Q: The target is a DUF6966 domain-containing protein from Micromonospora: MKNNADRLHNLLLEVAYVLRIDEPRWSSSVAGLGRRLDEAGTDRHVRQRVVRDILGLYRHGMGGFQDVVLQRDGAVLPEQQQLDRLRSALFEESRRQLAGEPL

The starting binder is a nanobody: DVQLVESGGGLVQPGGSLRLSCAASGFTFSRYIMGWFRQAPGKEREFIGAITNWFKLTWYAYSEKGRFTISRDNSKNTLYLQMNSLRPEDTAVYYCAADKYSGLRPDAIEYWGQGTLVTVSS

A model of the two together, with the target as the first chain:
Amino acid sequence: MKNNADRLHNLLLEVAYVLRIDEPRWSSSVAGLGRRLDEAGTDRHVRQRVVRDILGLYRHGMGGFQDVVLQRDGAVLPEQQQLDRLRSALFEESRRQLAGEPL
Amino acid sequence: DVQLVESGGGLVQPGGSLRLSCAASGFTFSRYIMGWFRQAPGKEREFIGAITNWFKLTWYAYSEKGRFTISRDNSKNTLYLQMNSLRPEDTAVYYCAADKYSGLRPDAIEYWGQGTLVTVSS
Repeated sequence: MKNNADRLHNLLLEVAYVLRIDEPRWSSSVAGLGRRLDEAGTDRHVRQRVVRDILGLYRHGMGGFQDVVLQRDGAVLPEQQQLDRLRSALFEESRRQLAGEPL
Repeated sequence: DVQLVESGGGLVQPGGSLRLSCAASGFTFSRYIMGWFRQAPGKEREFIGAITNWFKLTWYAYSEKGRFTISRDNSKNTLYLQMNSLRPEDTAVYYCAADKYSGLRPDAIEYWGQGTLVTVSS
């Protein structure tokens, strides 16, 4: 069952999961967005606000979500590739869902 | 009604292999991170590994040492654990778990299976 709610929900879950050990604060922030999305249910206005807040993670700036690098002892972890793919997919899906709705 | 039903446990000799299954029902399987835990007699329940839904990202406990493989089949709502090179120390009850937002912490996991016993003995 892959629908719009399932797509965005799964991306948030998987981002939070890949971050959970080495970036627990970012993981918690992303999980919070996932919980808000679930709580919105069928309320389109609340869902749209959550989608906009997800996109807010991608605002440029030093130390932001886009700057997260998973590393230990100075070496980038293999999970970095997974995080990179998930961040891109989360951005594109969020934009796709917002583009289908009036601002 | 949510159910997670493990199967495939049993008696196996050291060095042998087993494949455990966890059949899920009563919830949207594709919205959950799935994990395996085990509990040996007299010990705390310990994490074995987990798998995400969309990209099938897997994580294994350090103690797993490359012998176990987690997979899932969303068309059958089933989670799998392939266990190879089994040792007597792997004797435990094996549990599947379904989670969304707890980070697979045992005290906050949303759904647990009933468990299936694996005994590794001569």

Where do they meet?

A: On target helices, mainly along D6 to R20, A31 to D38 and E79 to A89, with all three binder CDR loops taking part. Numbering is sequential along each chain, not by an antibody scheme. The structures and all effects on binding are a model's predictions, untested by any assay.

Q: The first candidate carries Y101F, in CDR3. What does the tyrosine touch, and what follows?

A: It rests against target L13, A31, G34 and R35, and hydrogen-bonds to D38 and the G34 backbone. The change is expected to help. Phenylalanine gives up those bonds but keeps the packing, adds target H9 and L12, and makes a backbone hydrogen bond with R35, while binder K100 loses touch with target L13. A wholly nonpolar ring probably settles better here. This candidate becomes the template, the running best on which further changes are made.

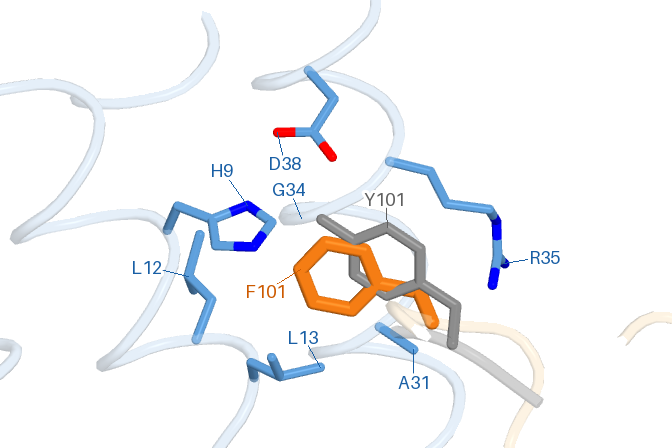
Y101F, with the old side chain gray, the new one orange, and target residues including L13, G34 and D38 blue. The close-ups each come from a single predicted structure, whose polar contacts are dashed; some don't hold up in repeat predictions, and the text doesn't count them.

Q: What about F101D?

A: It removes the ring lying among target H9, L12, L13, A31, G34 and R35, and is expected to hurt badly. No reliable bound structure emerges. Aspartate likely cannot replace the ring's surface, and its charge would be costly to bury.

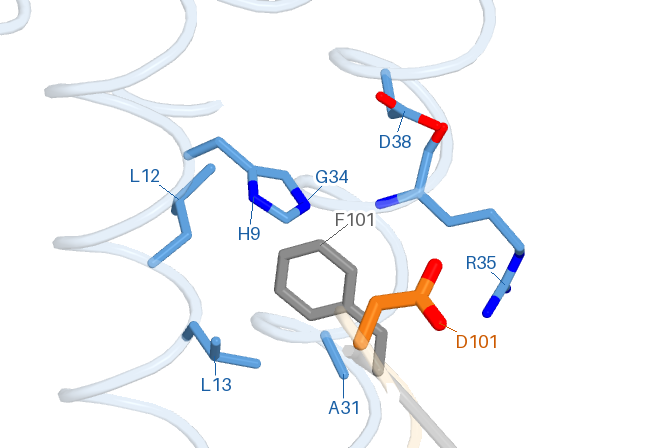
F101D beside target L12, L13 and D38.

Q: And F101T?

A: Threonine in place of the same ring is also expected to hurt greatly. The binder's placement becomes uncertain, perhaps because a short, branched side chain leaves the pocket largely empty.

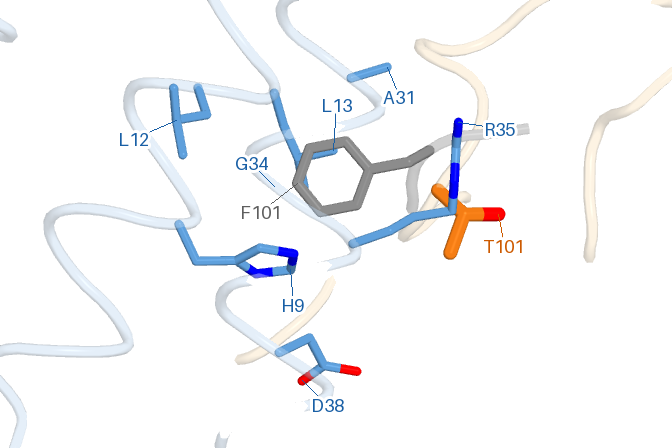
F101T with target L13, A31 and G34.

Q: How does W54L fare, in CDR2?

A: The tryptophan lies against target R7, N10 and L11, its backbone hydrogen-bonded to E14. The change is expected to help a great deal, and joins F101 in the template. Leucine keeps all those contacts except R7. The smaller side chain may fit the helix more easily, though the contacts alone don't explain so large a gain.

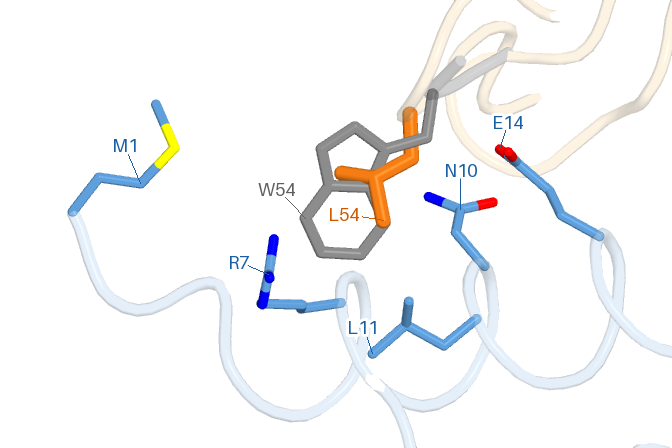
W54L against target R7, N10, L11 and E14.

Q: What does K100H do in CDR3?

A: The lysine touches target H9 and forms a salt bridge with D38. Histidine is expected to hurt severely. It still meets H9, but the bridge is gone, which is the likely cause, since histidine is shorter and mostly neutral. Elsewhere, binder L54 gains contact with target E14, and binder A50 loses target Y17.

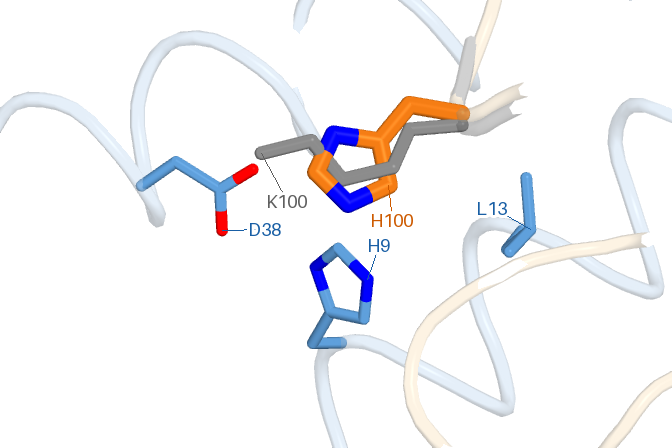
K100H near target H9, L13 and D38.

Q: And R31D, in CDR1?

A: The arginine lies along target D6 and H9, hydrogen-bonds to H9, and forms salt bridges with D6 and D38. Reversing its charge is expected to hurt a lot. Aspartate only grazes target N4, H9, N10 and L13, probably repelled by the acidic pair. Binder K100 also loses its bridge, and binder S30 its bond to target N10. New contacts from binder N53 to target N10, and from binder L54 and F55 to target E14, apparently cannot compensate.

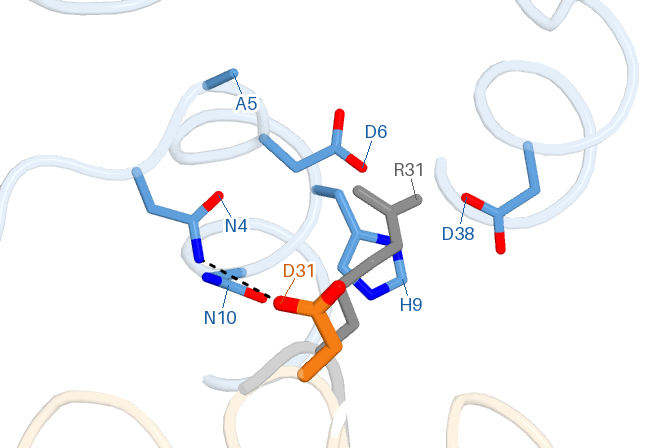
R31D with target D6, H9, N10 and D38.

Q: Back in CDR3, what happens with F101R?

A: The phenylalanine spans the groove from target L12 and L13 to G34 and R35. Arginine is expected to hurt heavily, and yields no dependable complex. Presumably a flexible, charged chain is a poor substitute for a ring among these leucines.

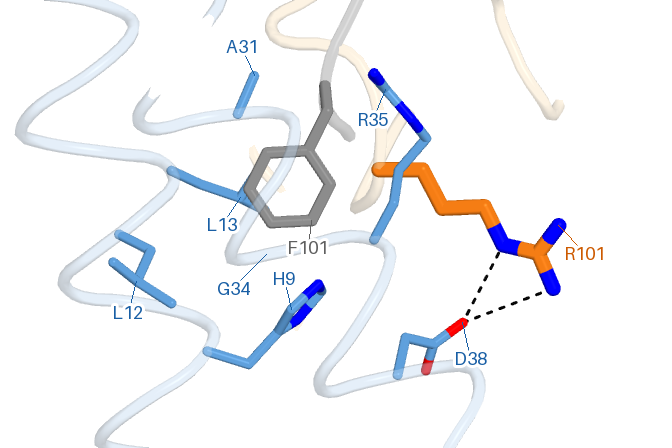
F101R among target L12, L13, G34 and R35.

Q: What about F101N?

A: Exchanging that same ring for asparagine is expected to hurt sharply. Its contacts cannot be assigned with confidence, but a small polar amide probably covers too little of the groove, even without a charge.

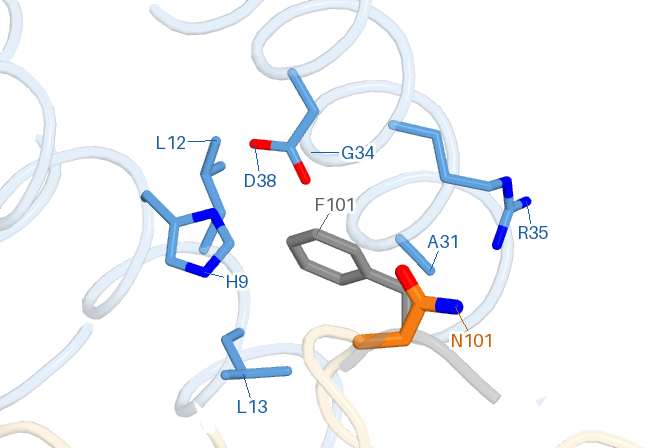
F101N laid onto the template's pose, near target H9, L13 and G34.

Q: And F101L?

A: Here another hydrophobic group replaces the ring between target L13 and G34. It too is expected to hurt greatly, with no trustworthy placement. Since only tyrosine and phenylalanine support a defined complex among the residues tried, the pocket seems to need a flat aromatic shape. The template keeps F101.

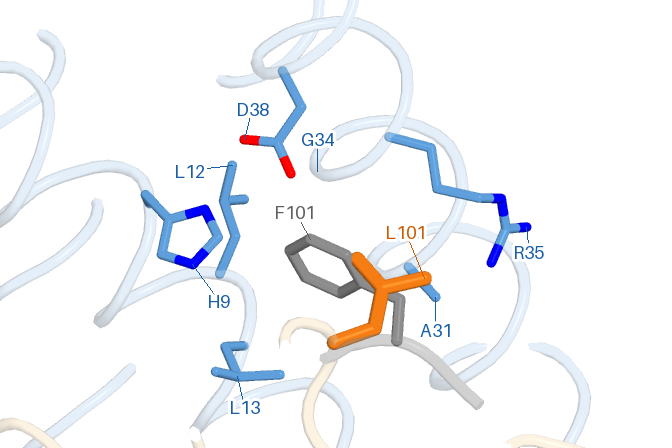
F101L overlaid on the template's pose, with target L12, L13 and A31.

Q: What comes of I33Y, in CDR1?

A: The isoleucine sits against target L13 and Y17. This change is expected to hurt badly, and leaves the bound arrangement unresolved. Tyrosine may simply be too long for the space against the helix.

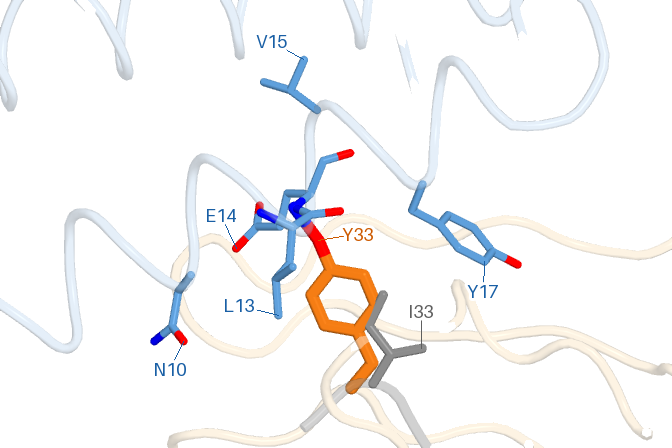
I33Y facing target L13, E14 and Y17.

Q: And S30N, in the same loop?

A: The serine makes a backbone hydrogen bond to target N10. The change is expected to be about neutral, so the template keeps serine. Asparagine makes the same bond, which probably depends little on the side chain.

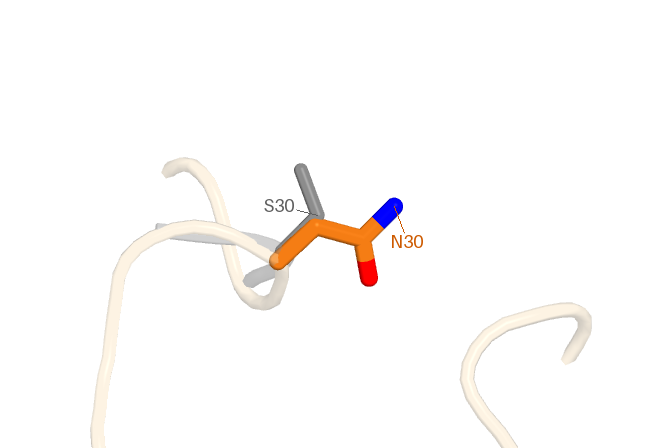
S30N, with no target residue close enough to be drawn.

Q: How does T52H do, in CDR2?

A: The threonine nestles against target E14 and hydrogen-bonds to it. Histidine is expected to hurt severely, and no convincing complex results. Its ring may crowd E14, which also bonds to the backbone of binder residues 53 to 55, so one change could disturb several bonds.

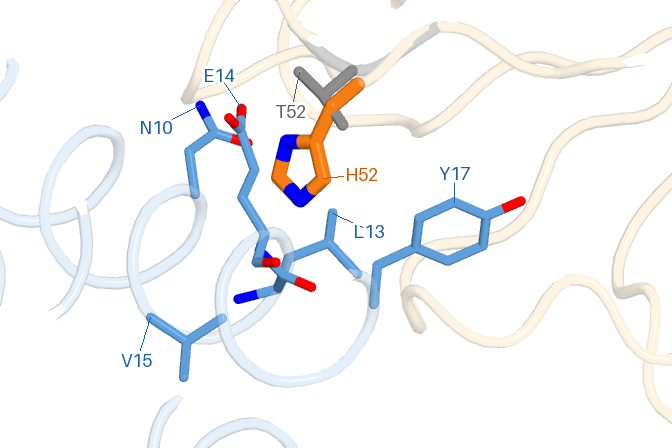
T52H laid onto the template's pose, beside target L13, E14 and Y17.

Q: What about F55G, further along that loop?

A: The phenylalanine leans on target L86, while its backbone bonds to E14. Glycine is expected to hurt a great deal, and the binder's position is left in doubt. Removing the side chain likely sacrifices hydrophobic contact and loosens the loop around E14.

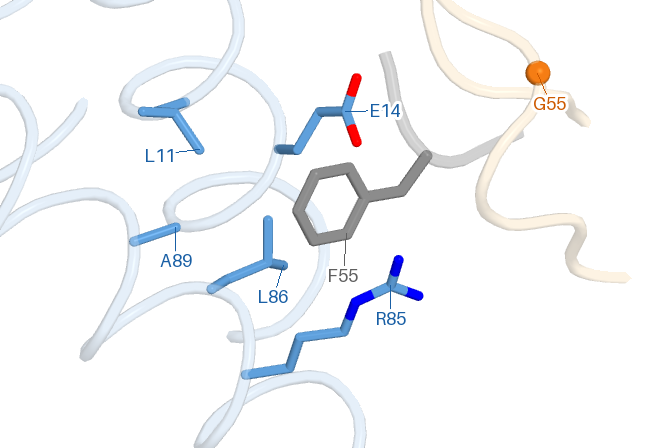
F55G overlaid on the template's pose, with target L11, E14, R85 and L86.

Q: And W59Y, also in CDR2?

A: In the template, the tryptophan covers target Y17 and V18. Tyrosine is expected to help, and is carried forward. It touches the same pair, while binder F55 gains contact with target L11. The smaller ring may let the loop seat more closely.

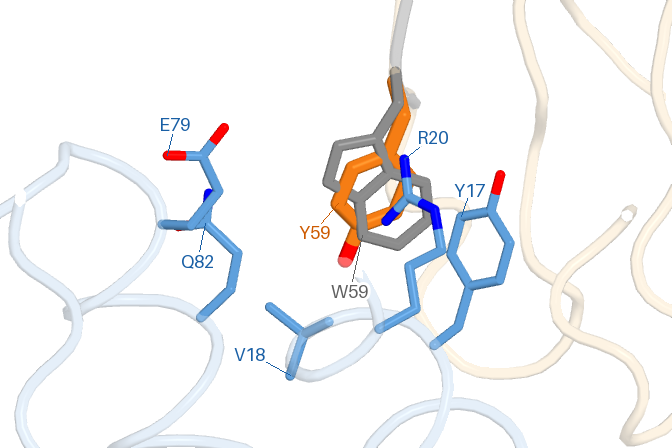
W59Y by target Y17, V18 and R20.

Q: What does Y32D do in CDR1?

A: The tyrosine only brushes target L13. The change is expected to hurt. Aspartate makes just glancing contact with target N10 and L13, but binder K100 loses its salt bridge to target D38. The effect may be indirect, with the new negative charge drawing the lysine away or the missing ring leaving it unsupported.

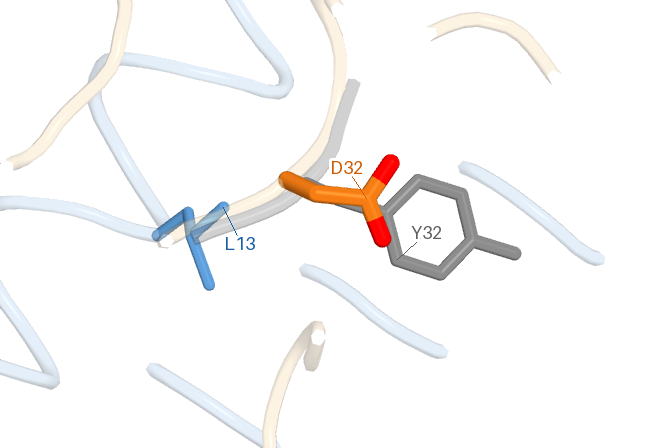
Y32D near target L13.

Q: And G103K, in CDR3?

A: The glycine scarcely reaches target Y17 and R20. Lysine is expected to hurt greatly. It meets target R20 and hydrogen-bonds to S28, while binder N53 gains a bond to target N10, binder S30 loses its own, and binder F55 picks up target E14. The contacts don't readily explain the result; a positive charge beside R20, or strain in a loop that needs glycine, might.

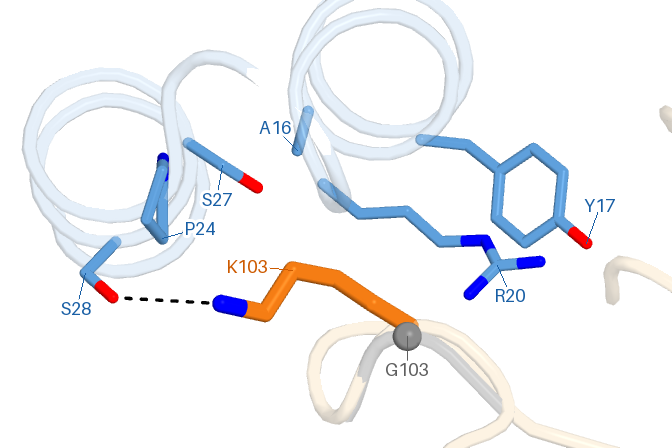
G103K with target Y17, R20 and S28.

Q: Which candidate ranks highest overall?

A: The one combining Y101F, W54L and W59Y, which is predicted to bind far better than the start: DVQLVESGGGLVQPGGSLRLSCAASGFTFSRYIMGWFRQAPGKEREFIGAITNLFKLTYYAYSEKGRFTISRDNSKNTLYLQMNSLRPEDTAVYYCAADKFSGLRPDAIEYWGQGTLVTVSS

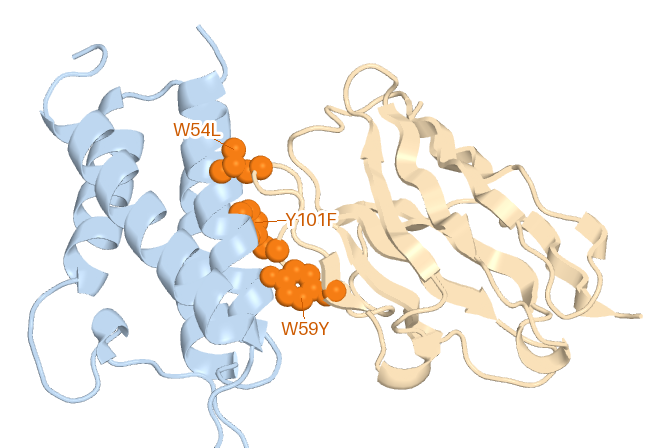
The whole final complex, with the target pale blue, the binder pale orange, and side chains that differ from the start as orange spheres.

Q: So what does this target want from a binder?

A: The predictions favor an aromatic ring at binder position 101, preferably phenylalanine, in the groove between target L13 and G34. They also favor long, positive side chains at binder 31 and 100, with arginine bridging to target D6 and D38 and lysine to D38.

In CDR2, they favor a small hydrogen-bonding threonine at 52 and a loop backbone that holds target E14, flanked by hydrophobic contacts: leucine over tryptophan at binder 54, phenylalanine at 55, and tyrosine over tryptophan at 59. Binder position 30 accepts either serine or asparagine.

They argue against nonaromatic residues at binder 101, bulky rings at 33 or 52, acids at 31 or 32, histidine at 100, glycine at 55 and lysine at 103. Even positions that hardly meet the target, such as 32 and 103, are not necessarily free to change.